Biochemist: The target is a bacterial addiction module toxin of the RelE/StbE family: MVKINWTPQSKNDLIAIADFIAQNSVKYARIQVQRIRERVRQLATFPNSGRIVPELNIPRIREVILGNYRIIYITATDERIDILTIHHSAKLLDI

The starting binder is a 124-residue nanobody: DVQLVESGGGLVQPGGSLRLSCAASGFTFIIKGMGWFRQAPGKEREFIGAIEGLGGNTYYAVSEKGRFTISRDNSKNTLYLQMNSLRPEDTAVYYCAAARGSYTSSRRGDYDYWGQGTLVTVSS

Co-folded model of the target and the binder:
Amino acid sequence: MVKINWTPQSKNDLIAIADFIAQNSVKYARIQVQRIRERVRQLATFPNSGRIVPELNIPRIREVILGNYRIIYITATDERIDILTIHHSAKLLDI
Amino acid sequence: DVQLVESGGGLVQPGGSLRLSCAASGFTFIIKGMGWFRQAPGKEREFIGAIEGLGGNTYYAVSEKGRFTISRDNSKNTLYLQMNSLRPEDTAVYYCAAARGSYTSSRRGDYDYWGQGTLVTVSS
């Protein structure tokens, strides 16, 4: 299993997602954050399960799709992946 | 080692157009939200608009809607601001900024990195 490292940007992205959803439902925000964390945890077992990000075309930079979220990561070493960003395909405009 | 360098500023007549560029280095450009701000003499830095990471949505200050267009070229790590129908009140130093995440904000405090700015003067 590889280690999961959450980059500062990915932490900020997760916070932004949670804050946006929580405007309507704190409960739903918690559910979505938990879903994202669980999908990321699965990458510890299957670090190459994501597809290459089509916009980048860099073999070590991969993504998994969870609903409307793109979870983008890099296989940083043989023992570690870094979560680079979490992007929502629909608009997440400011408050 | 993050750098944002604005260019393309200068003197332009009222009604004219100008395209600003922001060259980015030292970070993974495509995953960052990017914004444009301006600061007129004696005023606070003002939000113009922003674009999300990964070719995401654009967002504009209400006052600038329809005149300004933000775009990015991820292959060149460059952010653009196309300004049309320029007026003397658009005279300012224009700054590009990189957000802490892939999302954008109208608040300057949510941007971690800033360029040095490029001066735009709109005068006859």

How does it sit?

Structural biologist: Every structure and effect on binding here is computed, not measured. Numbering runs sequentially along each chain. In CDR1, Ile30 rests on the target's Glu55 and Leu56, and Ile31 on its Gln9, Leu84 and Thr85. In CDR2, Leu54 meets target Ile72 and His87. CDR3 reaches from the helix carrying target Asn12, Asp13 and Ile17 to the toxin's C-terminal tail.

Biochemist: Do isoleucine in place of Thr58 and proline in place of Tyr103 improve predicted binding?

Structural biologist: No, they make it worse. Thr58 in CDR2 has no steady contact, but Tyr103 in CDR3 lies against target Asp13, Ile17 and Leu92 and hydrogen-bonds to the backbone of Ile86 and His88. The mutant has no reliable pose. Losing the ring and hydroxyl is a plausible cause, though the changes aren't separated. The starting design remains the current lead.

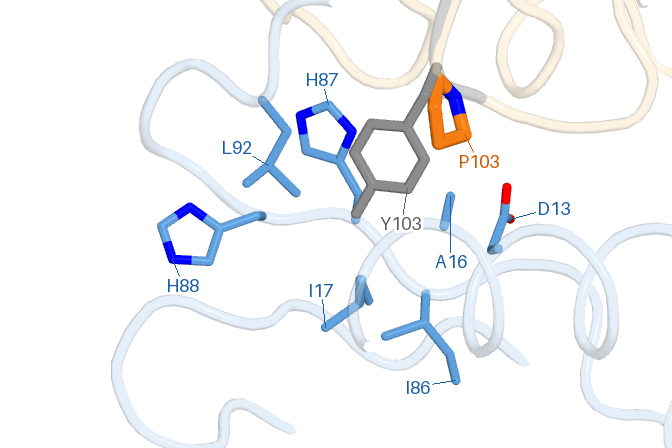
Proline (orange) in place of Tyr103 (gray), overlaid on the earlier pose, with target residues including Asp13, Ile17, Ile86 and His88 in blue. These views use one predicted model apiece and draw its polar contacts as dashes; the text goes by what most predictions agree on, which may be fewer bonds.

Biochemist: Is the mutant with lysine in place of Ser106 expected to bind worse?

Structural biologist: No, about equally. Ser106 in CDR3 hydrogen-bonds to target Asp94 through both backbone and side chain. Lysine finds no lasting partner, and binder Tyr103 leaves target Leu92. The contacts don't explain why this costs so little. Serine stays.

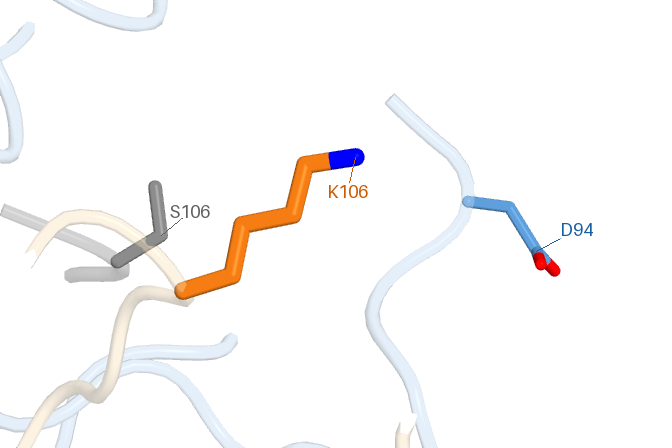
Lysine in place of Ser106, with target Asp94.

Biochemist: Quick check on serine in place of Ile31: gain, loss, or wash?

Structural biologist: A predicted loss. Ile31 covers target Gln9, Leu84 and Thr85, and its backbone hydrogen-bonds to Gln9. With serine, the nanobody can't be placed confidently. A small polar group probably cannot cover that patch, so isoleucine is kept.

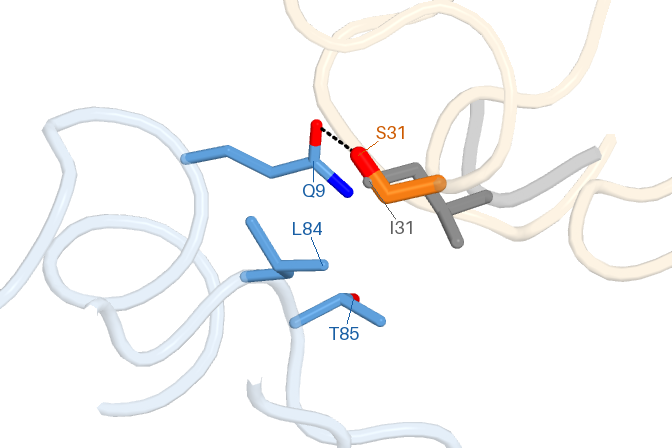
Serine in place of Ile31, with target Gln9, Leu84 and Thr85.

Biochemist: With serines in place of Glu52 and Asn57, is the mutant a poorer binder than the current lead?

Structural biologist: No, it is predicted to be far better, and it becomes the current lead. In CDR2, Glu52 grazes target His87 and Leu92, while Ser52 grazes only His87. Position 57 rests on target Lys91 either way, and binder Tyr103 loses target Leu92. Removing a bulky, poorly paired charge may help, but the contacts show no clear cause, and neither change can take the credit alone.

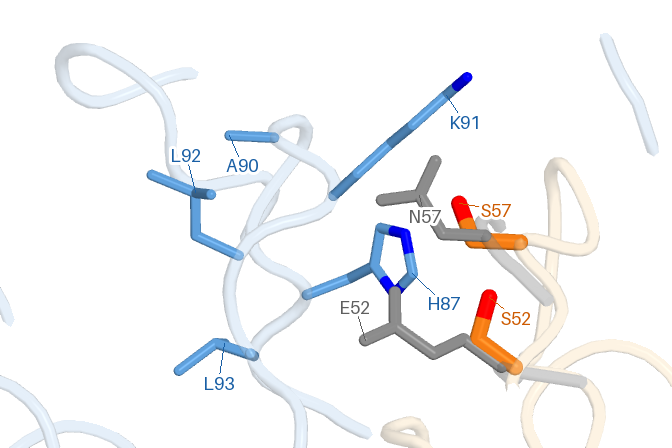
Serines in place of Glu52 and Asn57, with target residues including His87, Lys91 and Leu92.

Biochemist: What's the likely effect of tyrosine in place of Leu54?

Structural biologist: A large predicted loss, so leucine stays. Leu54 fits against Ile72 and His87 on the target's strands, whereas the mutant has no dependable pose. The longer, rigid aromatic side chain may not fit there.

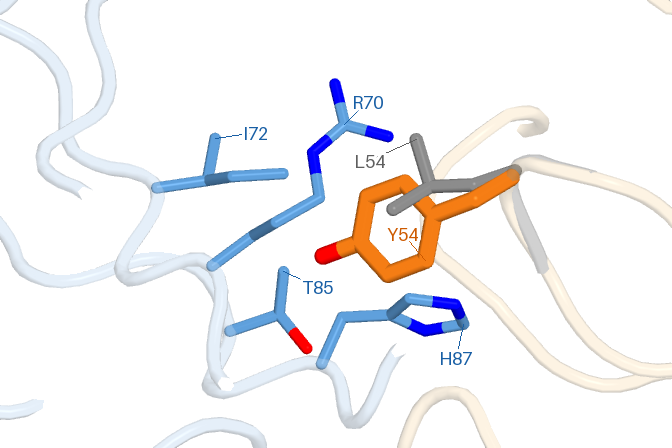
Tyrosine in place of Leu54, overlaid on the earlier pose, with target Arg70, Ile72, Thr85 and His87.

Biochemist: Does isoleucine in place of Thr28 improve binding?

Structural biologist: Yes, the prediction improves. Thr28 in CDR1 makes no steady contact, but isoleucine reaches target Leu84, a strand residue also covered by binder Ile31. That probably extends the hydrophobic patch. Ile28 joins the current lead.

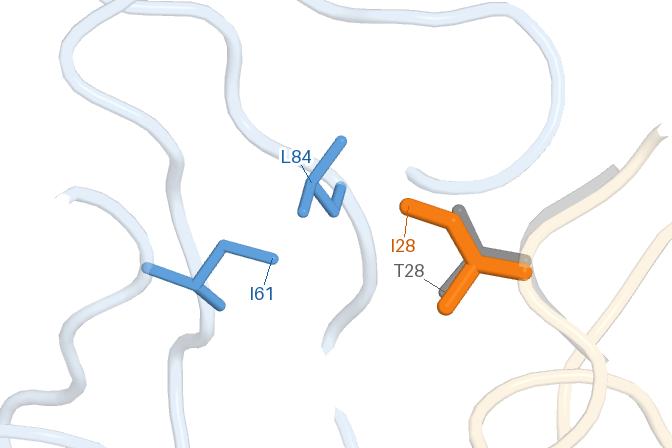
Isoleucine in place of Thr28, with target Ile61 and Leu84.

Biochemist: Is the mutant with histidine in place of Gly53 going to bind worse?

Structural biologist: Yes, far worse in the prediction. Gly53 in CDR2 only brushes target His87, while histidine presses against it. Binder Leu54 trades target Ile72 for Glu55 and Leu56, and binder Ile30 and Lys32 lose target Glu55 and Gln9, respectively, although binder Tyr59 gains target Ile95. Added bulk seems to displace neighbouring contacts. Glycine stays.

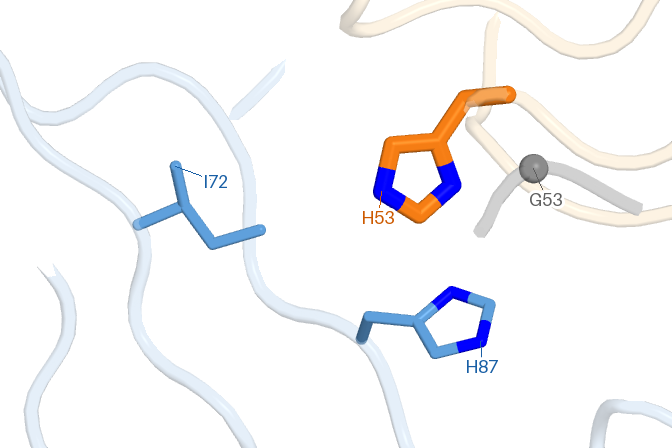
Histidine in place of Gly53, with target Ile72 and His87.

Biochemist: Asparagine in place of Asp110: gain, loss, or wash?

Structural biologist: A computed gain, and it is carried forward. Asp110 in CDR3 has no stable partner on the target, but asparagine hydrogen-bonds to the backbone of its last residue, Ile95. Binder Tyr59 and the Ser106 backbone also gain bonds to target Asp94. An amide can donate a hydrogen bond where a carboxylate cannot, and dropping the negative charge probably suits this acidic tail.

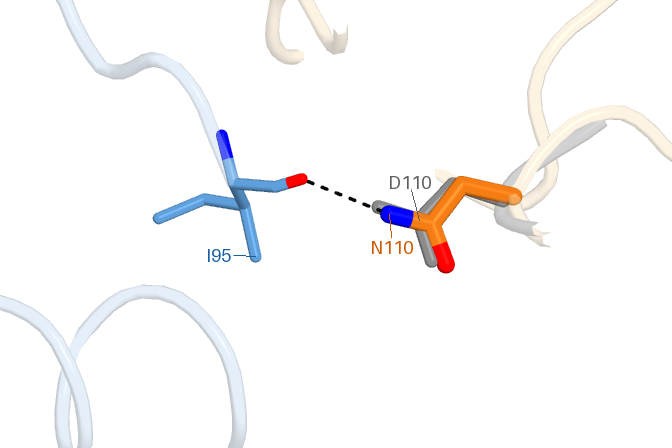
Asparagine in place of Asp110, with target Ile95.

Biochemist: Does proline in place of Gly101 make a poorer binder than the current lead?

Structural biologist: Yes, a far poorer one by prediction. Gly101 in CDR3 skims Gln9 and Asp13 on the target's helix, and with proline no convincing pose emerges. Proline adds bulk and restricts the backbone, either of which could distort the loop. Glycine is retained.

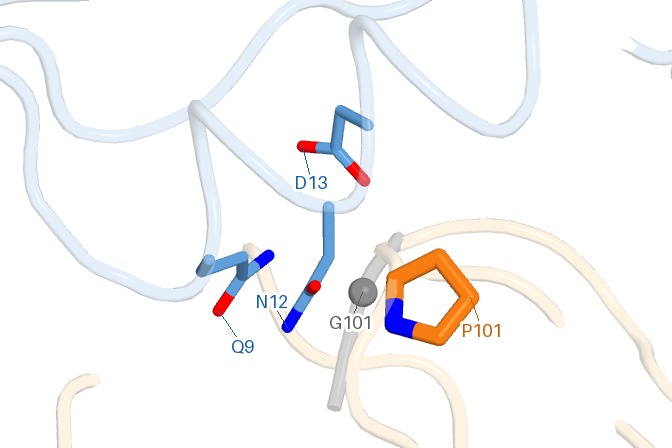
Proline in place of Gly101, with target Gln9, Asn12 and Asp13.

Biochemist: What should we expect from arginine in place of Ser105?

Structural biologist: A loss in predicted binding. Ser105 in CDR3 hydrogen-bonds to the backbone of target Ile95, while arginine merely brushes target Ala16, Leu93, Asp94 and Ile95. Binder Thr104 loses its backbone bond to Ile95, and Tyr103 comes off target His87. Fit seems to matter more here than a complementary charge, so serine stays.

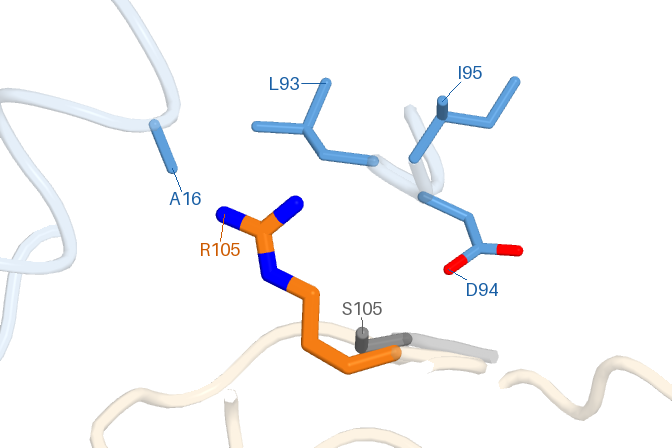
Arginine in place of Ser105, with target Ala16, Leu93, Asp94 and Ile95.

Biochemist: Does tyrosine in place of Ser102 improve binding?

Structural biologist: No, modelled binding is far worse. Ser102 in CDR3 bridges the target's helix and strand, bonding to Asp13 through its backbone and His87 through its hydroxyl. The mutant's placement is uncertain, plausibly because the ring is too large for that space. Serine is kept.

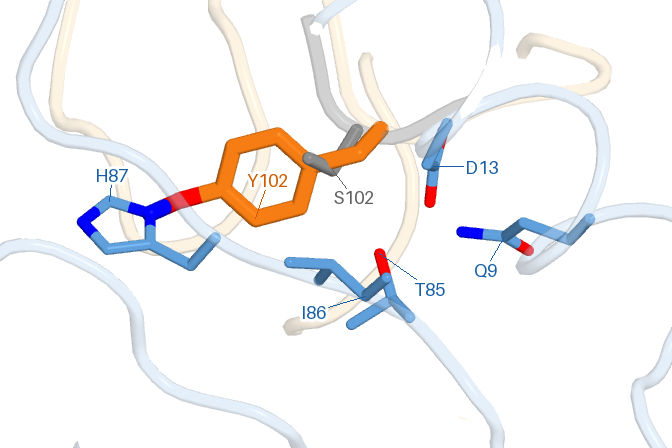
Tyrosine in place of Ser102, with target residues including Asp13 and His87.

Biochemist: Is the mutant with serine in place of Arg100 expected to bind worse?

Structural biologist: Yes, worse, so arginine stays. Both side chains at this CDR3 position rest against Asn12 on the target's helix, and the contacts don't explain the difference.

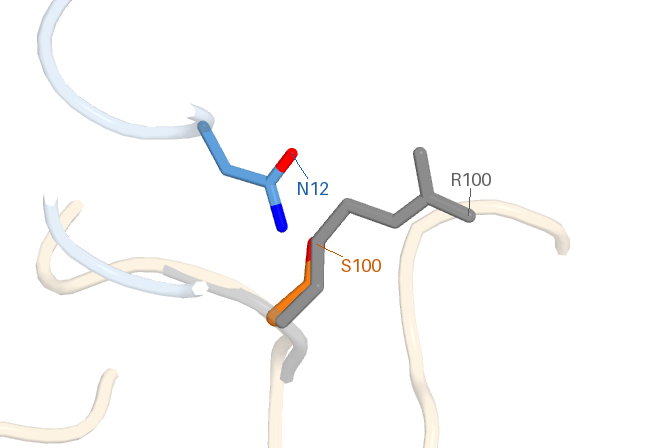
Serine in place of Arg100, with target Asn12.

Biochemist: Gain, loss, or wash for threonine in place of Ser52?

Structural biologist: A predicted loss. Serine lightly touches target His87, and threonine brushes Lys91 as well. Binder Tyr103 gains target His88 and Arg107 bonds to the target's Ile95 backbone, but Tyr59 loses target Asp94 and Thr104 loses its backbone bond to Ile95. The extra methyl may unsettle the hold on the tail. Ser52 remains.

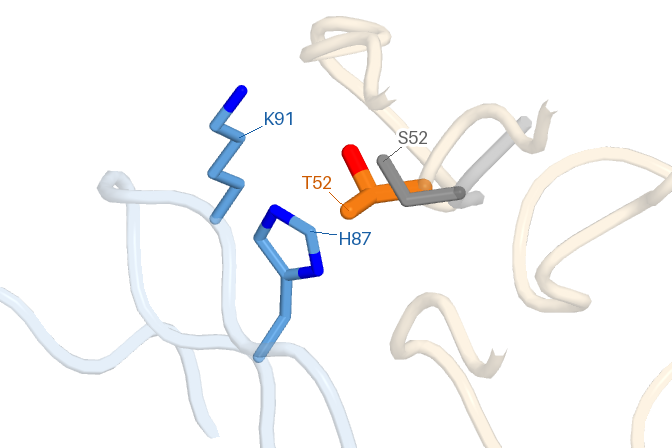
Threonine in place of Ser52, with target His87 and Lys91.

Biochemist: With valine in place of Ser57 and threonine in place of Tyr59, is the mutant a poorer binder?

Structural biologist: Yes, it is computed to be poorer, and neither change is kept. Valine sits more fully on target Leu92 than serine does. Threonine still touches target Asp94 but lacks tyrosine's hydrogen bond, perhaps for want of reach. Binder Ser102 and Tyr103 lose contacts with target His87, and Ser106 its backbone bond to Asp94, though Tyr103 gains target Ala16. Either change could be responsible.

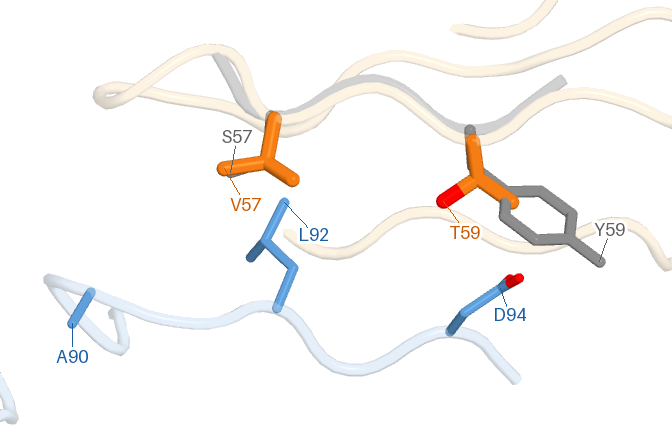
Valine in place of Ser57 and threonine in place of Tyr59, with target Ala90, Leu92 and Asp94.

Biochemist: What's the likely effect of asparagine in place of Ile30?

Structural biologist: Weaker predicted binding. Ile30 lies on the target's loop at Glu55 and Leu56. Asparagine keeps Leu56 and hydrogen-bonds to the Glu55 backbone, while binder Tyr103 exchanges target His87 for Ala16. The new bond apparently doesn't repay the lost nonpolar contact, so isoleucine stays.

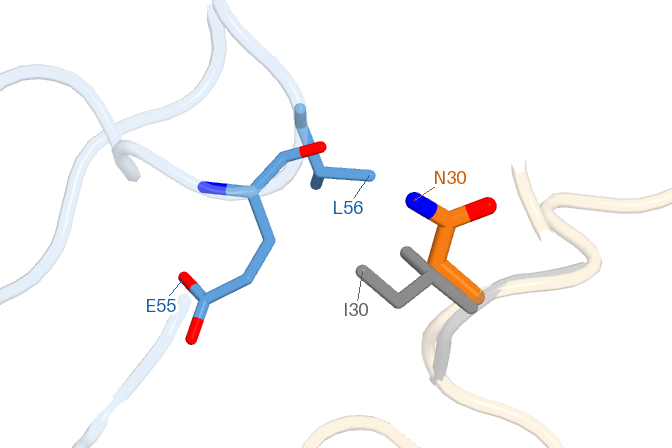
Asparagine in place of Ile30, with target Glu55 and Leu56.

Biochemist: Do aspartates in place of Tyr103 and Ser105 improve binding?

Structural biologist: No, they make predicted binding far worse. Tyr103 touches target Asp13, Ile17, His87 and Leu93 and bonds to the Ile86 and His88 backbone, while Ser105 bonds to target Ile95. Neither aspartate holds a steady contact, and binder Ser102 and Thr104 lose backbone bonds to target Asp13 and Ile95. Lost aromatic surface and repulsion from the target's acidic groups may both contribute. The current lead stands.

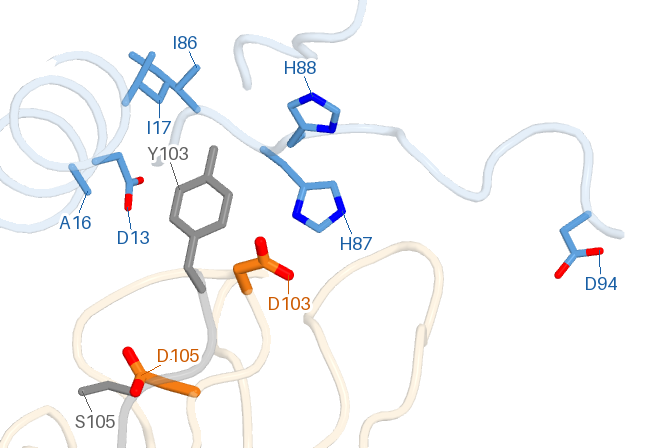
Aspartates in place of Tyr103 and Ser105, with target residues including Asp13, Ile17, His87 and Asp94.

Biochemist: With glutamate in place of Gly53 and serine in place of Arg100, is the mutant going to bind worse?

Structural biologist: Yes, it is predicted to be far worse, and is set aside. Glutamate hydrogen-bonds to target Thr85 and His87, but binder Leu54 loses target Ile72, Tyr103 leaves target Asp13, and the Ser102 hydroxyl switches from His87 to Asp13. Ser100 only grazes target Gln9 and Asn12. Since that serine alone costs less, glutamate probably adds to the damage, perhaps by crowding as histidine seems to.

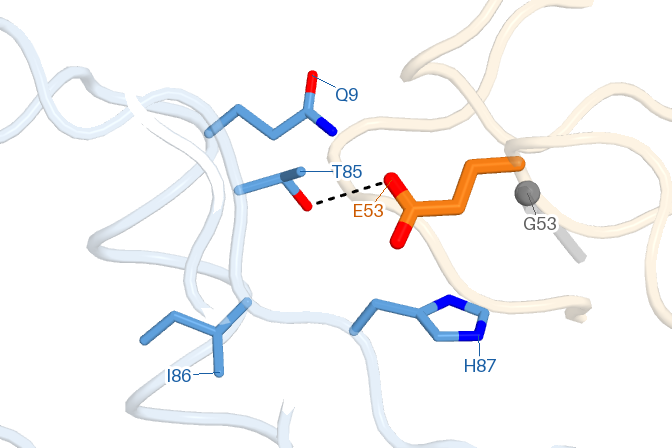
Glutamate in place of Gly53, with target Gln9, Thr85, Ile86 and His87.

Biochemist: Methionines in place of Ser102 and Arg107: gain, loss, or wash?

Structural biologist: A large computed loss. Met102 lies against target Ile72 and His87 without serine's hydrogen bonds, and Met107 loses arginine's faint touch on target Ile95. The pose shifts: binder Leu54 moves from target His87 toward Glu55 and Leu56, and Tyr59 loses its bond to target Asp94. That fits a need for a small residue at 102, though the changes aren't separated. Neither is kept.

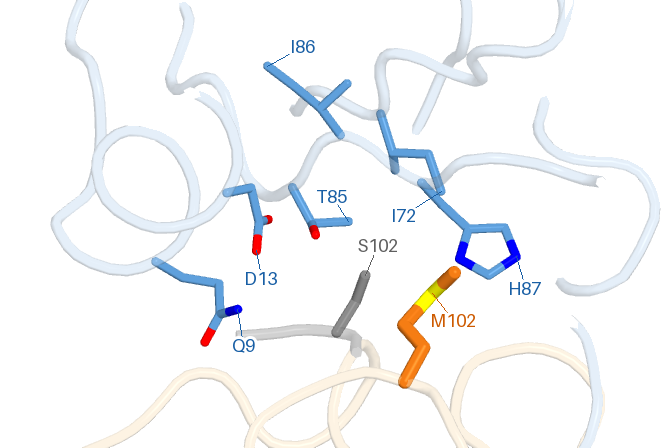
Methionine in place of Ser102, with target residues including Asp13, Ile72 and His87.

Biochemist: Does the mutant with alanine in place of Lys32 bind less well than the current lead?

Structural biologist: Yes, far less well in the prediction. Lys32 in CDR1 lies along target Gln9 and hydrogen-bonds to it. Alanine lacks both the reach and the amino group, which may be why no trustworthy pose appears. Lysine stays.

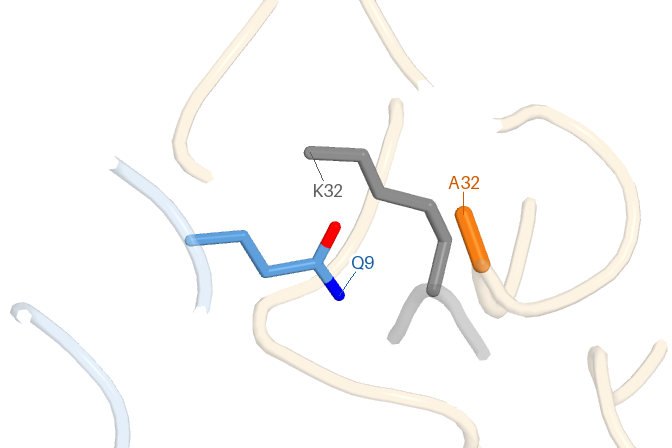
Alanine in place of Lys32, with target Gln9.

Biochemist: Which design ranks best overall?

Structural biologist: The one with isoleucine in place of Thr28, serines in place of Glu52 and Asn57, and asparagine in place of Asp110. It is predicted to bind far better than the start, with a confidently modelled interface.

Its sequence is: DVQLVESGGGLVQPGGSLRLSCAASGFIFIIKGMGWFRQAPGKEREFIGAISGLGGSTYYAVSEKGRFTISRDNSKNTLYLQMNSLRPEDTAVYYCAAARGSYTSSRRGNYDYWGQGTLVTVSS

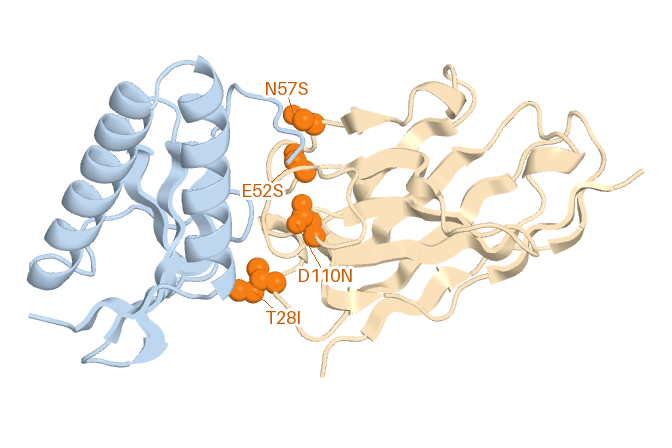
The whole final complex, with the target pale blue, the binder pale orange and side chains that differ from the start as orange spheres.

Biochemist: So what does this target want from a binder?

Structural biologist: The predictions favor aliphatic side chains on its nonpolar patches: binder Ile28 and Ile31 over target Leu84, Ile30 on target Leu56, and Leu54 against target Ile72 and His87. Along the helix, they favor the long Lys32 and Arg100 at target Gln9 and Asn12, with the binder's small Ser102 and aromatic Tyr103 linking that helix to the strand around target His87.

At the acidic tail, they favor neutral hydrogen-bonding groups: binder Tyr59 and Ser106 for target Asp94, and Thr104, Ser105 and Asn110 for the tail's backbone, although position 106 tolerates lysine. They also favor the serine pair at binder positions 52 and 57, and glycine at 53 and 101.

They disfavor added bulk at binder positions 52 to 54, 101, 102 and 105, polar replacements for Ile30 or Ile31, and probably both the loss of Tyr103 and acidic residues facing the tail. A new contact appears to be worth little when it displaces those around it.